Tuning a minibinder against a HigA antitoxin

The target was a HigA family addiction module antitoxin from the bacterium Piscirickettsia salmonis, possibly just one domain of the full protein. The site of interest takes in its N-terminal loop, the helix that follows, and a short loop and helix further along the chain, offering a mixture of oily and polar side chains.

Target sequence: MSRMHNPPHPGLLLAEMCDGIKEEQGLSRNAIAKHLKVTPGALSNVINGKASVTATMAIKLSKAFSVSAETWLRMQEAFDLWQAEKACKREKIEPLFKPSV

Starting binder, 94 residues: SERERRRRRWRELLQLLDKIANIPGAEDPAQTQFTFRFLIKAVRRSSGKAAPPDEDIYEEVRDYLREELKTADAADRPVIERVLEIIEEAEAAQ

Computed backbone of the complex, before any changes:
């Protein structure tokens, strides 16, 4: 299975959406965090790529925005796998059972 | 109002793209990457442009993707073409 090359952290999309909300509705990131029932620090950490989108955060984001929780989690998964594959590049882990054929 | 109409179309566009990302068999990483890039661009576009009335959202997305195809490099071209097929399939299933 081919993986996305250097996928963006989902926080990039969240930052753009927050900027759009501020432009259109005048809501600050702090006000958006309050609407999401998260701390401003929790929101900021996701936006800056310092924290993952958890399942709980994905549900909250899906309620506030027109992007499903599944899409948020797929973005996070793609980012995490690419980072992990790089980090594990030189680790030699042999199969515990051989592929058939 | 104009702002409300623009926000409604932005929401409809994002919901369409979200449905494309969740079509059965849509776990292809290349399609996922394209969808995420397109979501980011769609948010940027919605903040700066009014959409014409009565414009078909599927036609708008196809037109955008055809424009992207003109300048796409070899790695992105098959991804864009695959997404165009998925959009046509999604529209036909309506």
């Amino acid at each position: 299975m081919s993986r996305m090359h250097n996928p963006p952290h989902p926080g990039l999309l969240l930052a753009e959406m927050c900027d759009g909300i501020k432009e259109e509705q005048g809501l600050s990131r702090n006000a958006i965090a309050k609407h999401l029932k998260v701390t401003p620090g929790a929101l900021s950490n996701v936006i800056n790529g310092k924290a993952s989108v958890t399942a709980t955060m994905a549900i909250k984001l899906s309620k506030a925005f027109s992007v499903s929780a599944e899409t948020w989690l797929r973005m996070q998964e793609a980012f995490d796998l690419w980072q992990a594959e790089k980090a594990c590049k030189r680790e030699k882990i042999e199969p515990l059972f051989k592929p058939s054929v | 109002s104009e702002r409300e109409r623009r926000r409604r179309r932005w929401r409809e566009l994002l919901q369409l793209l979200d449905k494309i990302a969740n079509i059965p068999g849509a776990e292809d990483p290349a399609q996922t990457q394209f969808t995420f890039r397109f979501l980011i661009k769609a948010v940027r576009r919605s903040s700066g442009k009014a959409a014409p009335p009565d414009e078909d959202i599927y036609e708008e997305v196809r037109d955008y993707l055809r424009e992207e195809l003109k300048t796409a490099d070899a790695a992105d071209r098959p991804v864009i073409e695959r997404v165009l097929e998925i959009i046509e399939e999604a529209e036909a299933a309506q």

Structures and outcomes alike were computed rather than measured, with each shift in binding reflecting a model's assessment of that variant's interface. Every design was made from the current lead and compared with it. The first lead was the starting binder, which the model could not place on the target with confidence.

The first design changed the binder's Pro29 to Leu, in a loop, and Arg44 to Lys, in its second helix. Predicted affinity was lower. Leucine frees a backbone that proline restrains, while lysine keeps the positive charge with fewer hydrogen-bonding options. With placement uncertain before and after, no contact could explain the result.

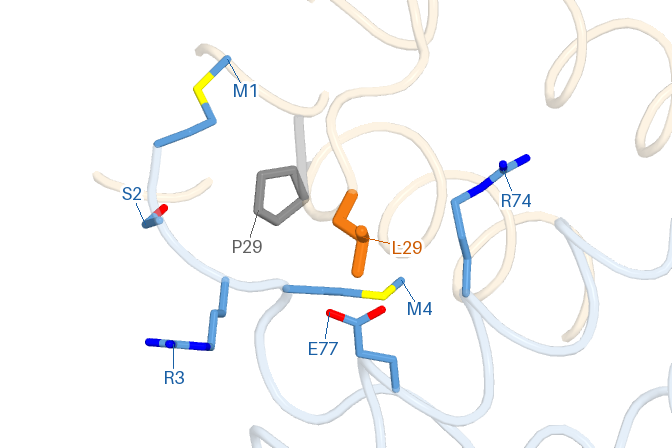
Pro29 to Leu near the target's Arg3, Met4 and Arg74, with the old side chain in gray, the new one in orange and target residues in blue. The close-ups each come from a single predicted structure, whose polar contacts are dashed; the text counts only contacts that most of the models share.

Glu27 to Met, in the first helix, and Gln33 to Leu, in the second, together lowered predicted affinity. Both traded a polar side chain for an oily one. Such swaps can pay when there is a surface to bury them against, but no reliable binding mode emerged.

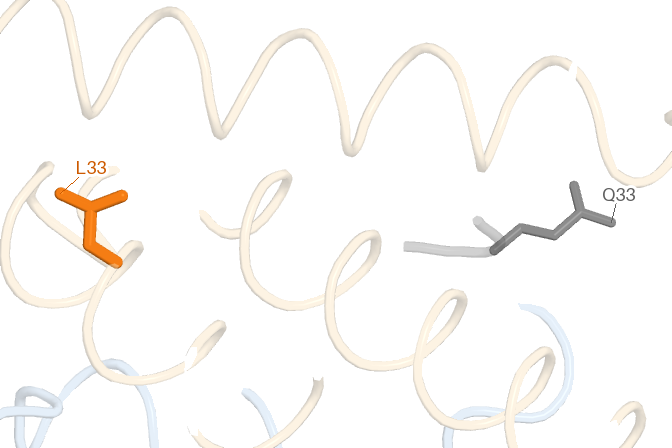
Gln33 to Leu, with the old binder laid onto the new pose and no target residue close enough to draw.

Pairing Asp18 to Glu in the first helix with Phe36 to Ile in the second also gave lower predicted affinity. One lengthened an acid and the other replaced an aromatic ring with a branched chain. The complex remained too uncertain to interpret.

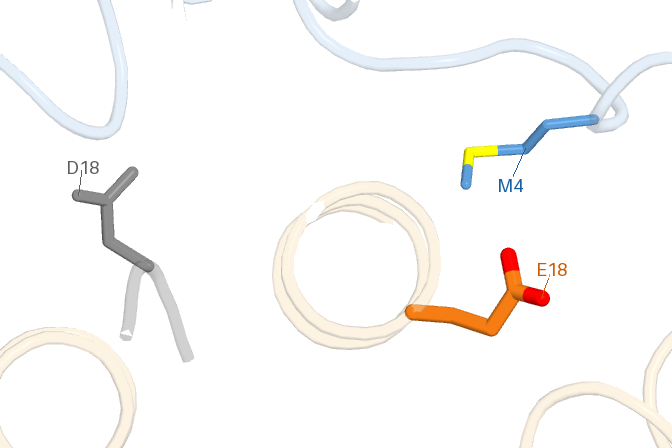
Asp18 to Glu near the target's Met4, with the old binder laid onto the new pose.

Phe36 to Ile was tried again with Val43 to Trp, and predicted affinity fell. This took bulk from one part of the second helix and added it two turns along, without settling the binder on the target.

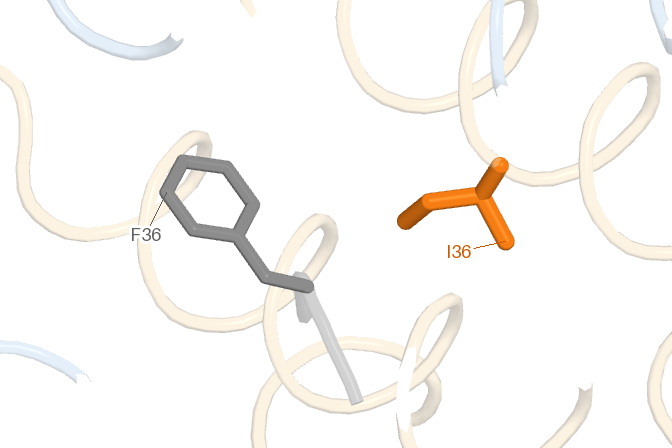
Phe36 to Ile, with the old binder laid onto the new pose and no target residue within drawing range.

With Leu39 to Glu and Val43 to Leu, predicted affinity was again below the starting binder's. Putting a charge among the second helix's hydrophobic residues may have been costly, but there was no dependable structure to check that against.

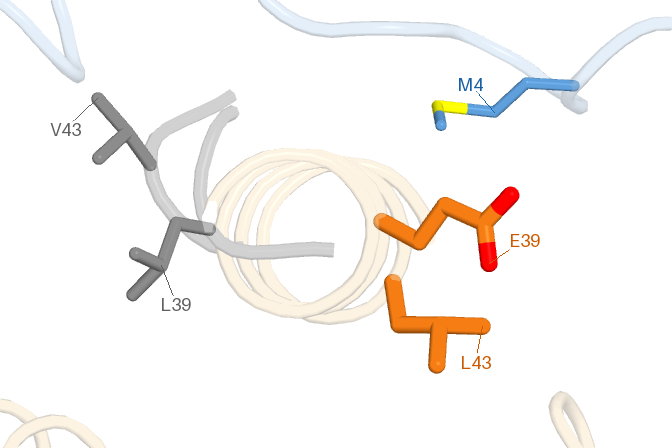
Leu39 to Glu and Val43 to Leu, with the target's Met4 drawn and the old binder laid onto the new pose.

Arg3 to Phe, alone at the beginning of the binder's first helix, lowered predicted affinity too. A ring replaced a positive charge and the binder's position stayed unresolved, so the starting sequence remained the current lead.

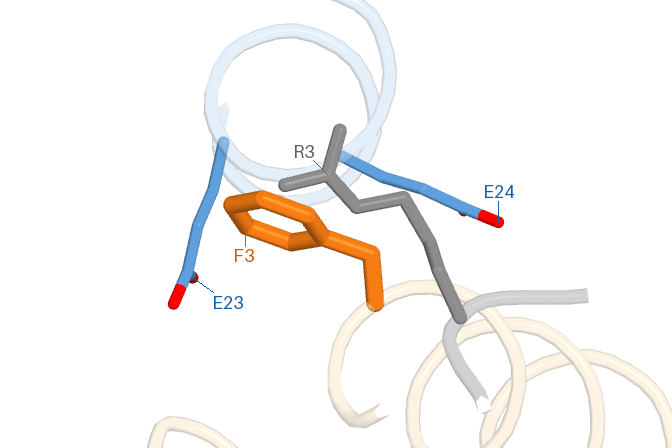
The binder's Arg3 to Phe near the target's Glu23 and Glu24.

Gln33 to Asn, combined with Lys49 to Arg in the loop after the second helix, gave much higher predicted affinity. The binder now had a credible position, with Asn33 resting against the target's His5 and Pro7, while Arg49 made no consistent contact. Asparagine holds its amide one carbon closer to the helix than glutamine does, which may suit a close approach to the target's N-terminal loop. Neither mutation was tested alone, so the credit belonged to the pair. This design became the current lead.

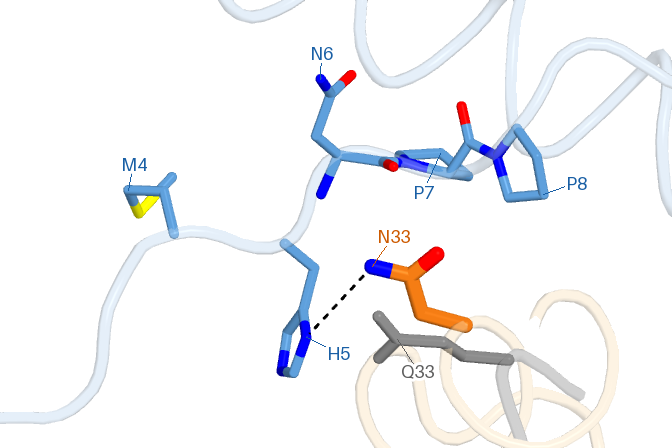
Gln33 to Asn beside the target's loop from Met4 to Pro8.

Changing Glu68 to Gln in the binder's third helix made predicted affinity much lower. Neither side chain kept in touch with the target, so the contacts did not explain the drop. The lost negative charge may have mattered within the binder itself.

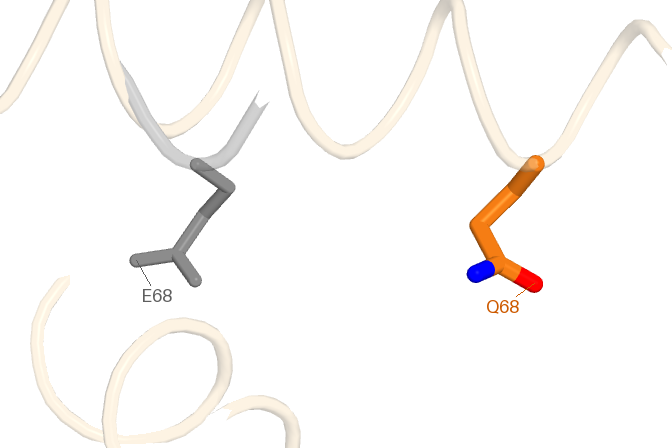
Glu68 to Gln, with the old binder laid onto the new pose and no target residue near enough to show.

Ala30 to Val, in the loop before the second helix, sharply reduced predicted affinity. The alanine had made no lasting contact with the target, yet with valine the model lost confidence in the binder's placement. Perhaps this loop needed a very small residue to take its shape.

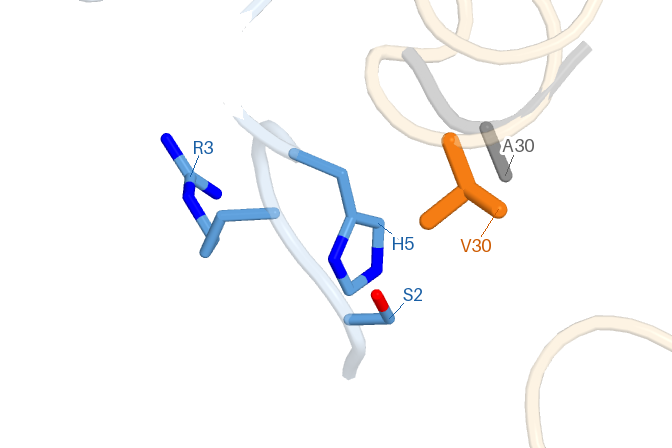
Ala30 to Val near the target's Ser2, Arg3 and His5.

When Ala30 to Val was joined by Arg37 to His in the second helix, predicted affinity was far below the current lead's. Val30 had no stable partner on the target, and His37 lay against the target's Pro8 as the arginine had. Elsewhere, the binder's Ile40 lost its contact with the target's Met75, suggesting a looser hydrophobic fit. Since valine alone had already brought a large drop, the histidine's effect was unclear.

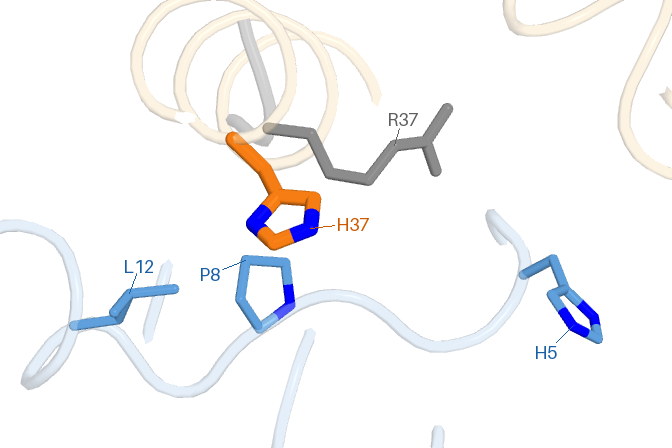
Arg37 to His alongside the target's His5, Pro8 and Leu12.

Gln15 to Lys and Asn22 to Gln, both in the first helix, left predicted affinity much lower. Gln15 had only grazed the target's Ser66, but Asn22 had hydrogen-bonded to its Ser68, Thr71 and Arg74. Afterwards the binding mode was uncertain. Hydrogen bonds depend on precise geometry, so the longer glutamine may have overshot those partners, though the new lysine could also have contributed.

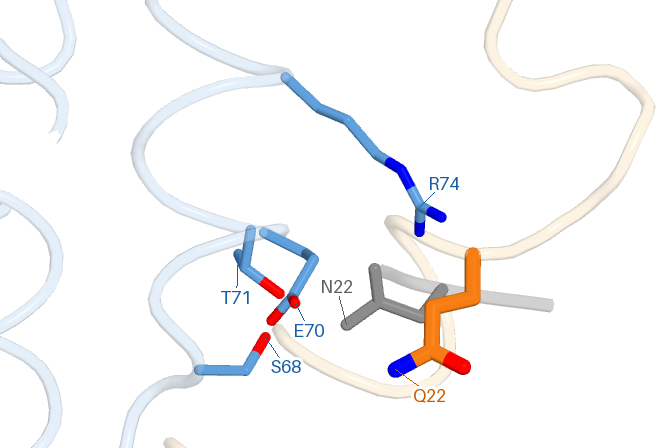
Asn22 to Gln with the target's Ser68, Glu70, Thr71 and Arg74.

Combining Ala30 to Ile with Leu39 to Asn produced a steep fall in predicted affinity. Leu39 had nestled against the target's Leu13, an oily partner poorly suited to a polar amide, and isoleucine added bulk at the loop position outside the interface. Either could explain why the model no longer found a convincing complex.

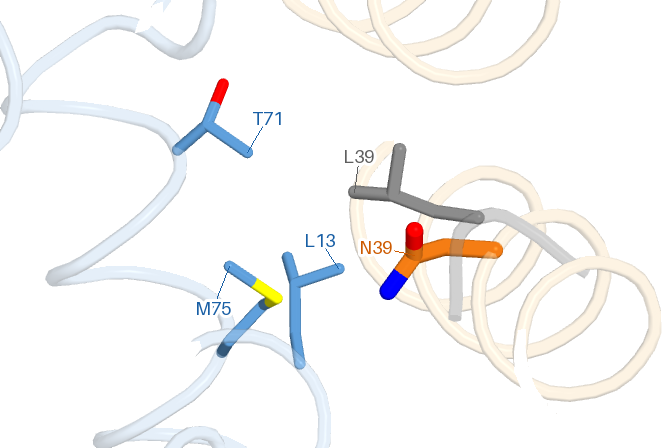
Leu39 to Asn near the target's Leu13, Thr71 and Met75.

Ala30 to Asp came next, with Ala75 to Leu in the fourth helix, and predicted affinity was much lower. Neither alanine had engaged the target, whereas both replacements touched its Arg3, so added contacts did not mean a better design. The contacts left the loss unexplained, though it fitted a preference for alanine at position 30.

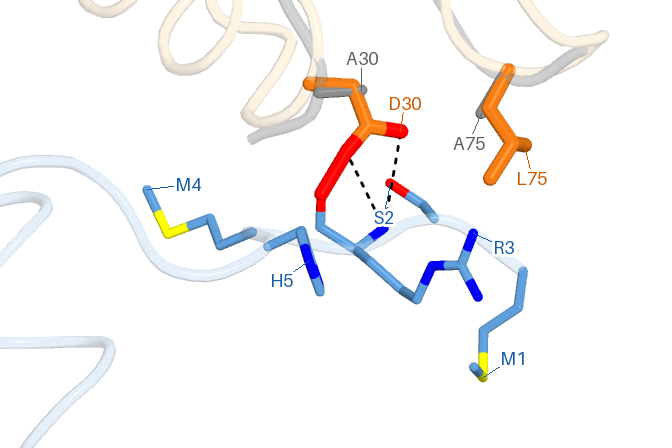
Ala30 to Asp and Ala75 to Leu with the target's Met1 to His5, including Arg3.

Predicted affinity dropped a long way with Arg11 to Asp in the first helix and Phe36 to Asp in the second. Arg11 had merely brushed the target's Ser66, while Phe36 had sat against its Pro8, Arg74 and Met75. The variant could not be placed reliably. A small acid cannot supply a ring's broad nonpolar surface, making Phe36 the likelier cause, although the charge reversal at position 11 was not tested separately.

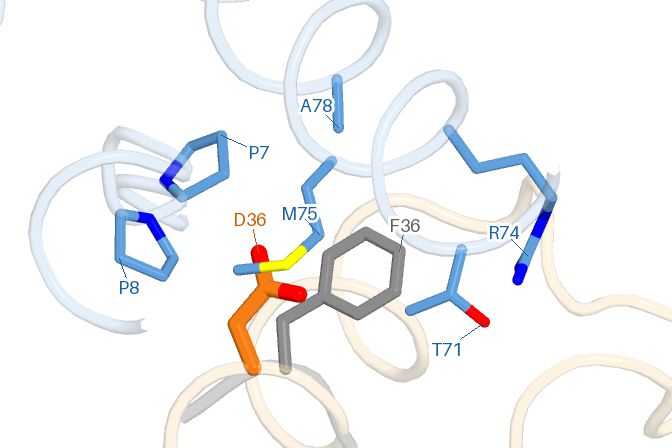
Phe36 to Asp, laid onto the earlier design's pose, with target residues including Pro8, Arg74 and Met75.

Arg11 to Lys together with Leu39 to Asn gave far lower predicted affinity. The first kept the charge at a marginal contact with the target's Ser66, and the second again removed the leucine facing its Leu13. The binder's position became doubtful, as in the other design carrying Asn39, which suggested that this site needed a hydrophobic side chain.

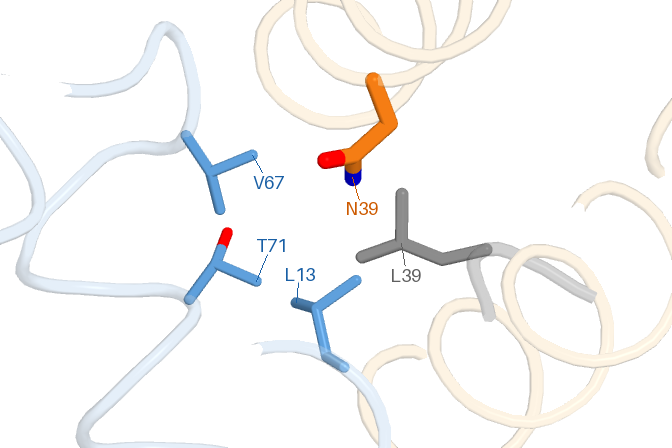
Leu39 to Asn, laid onto the earlier design's pose, near the target's Leu13, Val67 and Thr71.

The single mutation Phe34 to Leu, in the second helix, lowered predicted affinity greatly. Phe34 had no regular contact with the target, yet replacing it left the complex ill defined. The ring may have braced the binder's own fold, holding neighbors such as Asn33 and Phe36 in place.

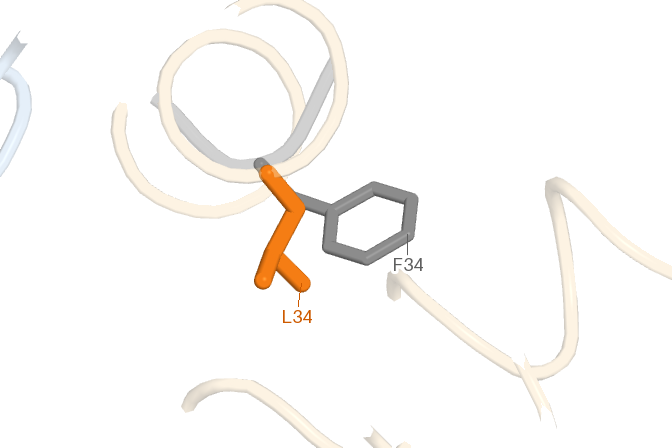
Phe34 to Leu, with no target residue close enough to draw.

Pro24 to Ile, near the end of the first helix, raised predicted affinity. Neither residue held a contact with the target, but the binder's Arg37 gained a hydrogen bond to the backbone of the target's Asn6. Removing proline's constraint may have let the helix and following loop settle differently, an indirect benefit. This design became the current lead, keeping Asn33 and Arg49.

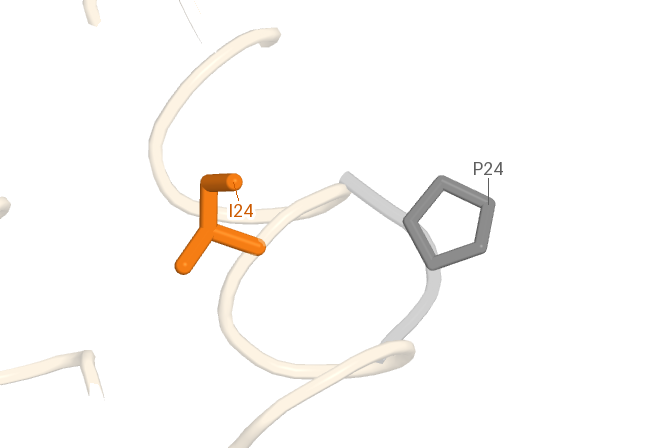
Pro24 to Ile, with the old binder laid onto the new pose and no target residue in drawing range.

With Arg7 to Asn in the first helix and Lys70 to Ala in the third, predicted affinity was higher. Arg7 had hydrogen-bonded to the backbone of the target's Glu24 and leaned on its Gln25, while Asn7 only skimmed them. Position 70 stayed out of the interface. The contacts did not explain the gain, and neither mutation was isolated, but the arginine's bond was apparently dispensable. Both mutations were kept.

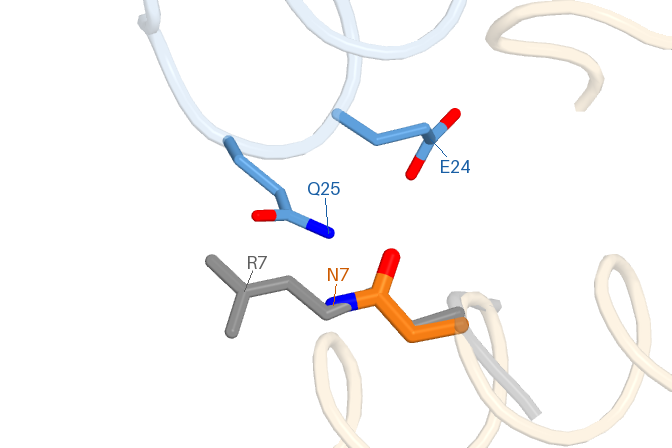
Arg7 to Asn beside the target's Glu24 and Gln25.

That design was the best overall, with a confidently modelled interface and much higher predicted affinity than the start. It carried Arg7 to Asn, Pro24 to Ile, Gln33 to Asn, Lys49 to Arg and Lys70 to Ala.

Final binder: SERERRNRRWRELLQLLDKIANIIGAEDPAQTNFTFRFLIKAVRRSSGRAAPPDEDIYEEVRDYLREELATADAADRPVIERVLEIIEEAEAAQ

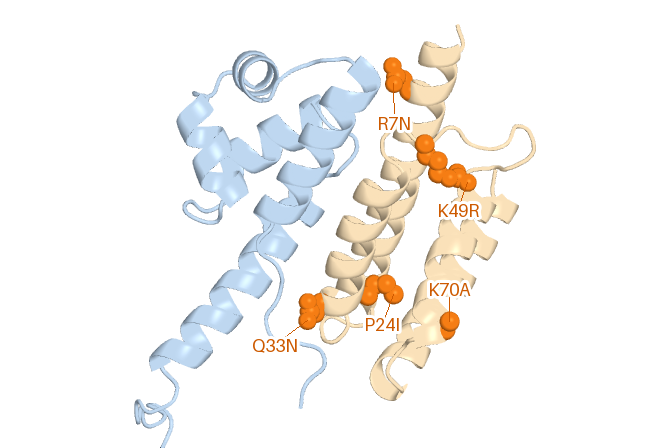
The final complex, with the target in pale blue, the binder in pale orange and side chains that differ from the start as orange spheres.

For this target, the predictions favor a hydrophobic center carried by the binder's first two helices. Phe36 supplied a broad ring against the target's Pro8, Arg74 and Met75, while the branched Leu39, Ile40 and Val43 together covered its Pro8, Leu12, Leu13, Glu16, Met17 and Met75. From the first helix, Trp10 met the target's Gly20 and Ile21, and Leu14 met its Met17 and Ser66.

Around that center, they favor short polar side chains and long arginines, though not every position was probed. The binder's Asp18 hydrogen-bonded to Ser68 and Thr71, and Asn22 to those residues and Arg74. Along the target's N-terminal loop, Asn33 bonded to the backbone of Arg3 and His5, Arg37 bonded to that of Asn6, and Gln31 rested against Arg3. The binder's Arg6 and Arg44 formed salt bridges with the target's Glu24 and Glu16 respectively, and its Gly48 backbone also bonded to Glu24.

The predictions argue against polar residues at binder positions 36 and 39 and against lengthening Asn22, although that evidence came from paired mutations. Away from the interface, they favor isoleucine over proline at position 24 and leaving Ala30, Phe34 and Glu68 alone, since a single change to any of those three brought a large loss in predicted affinity.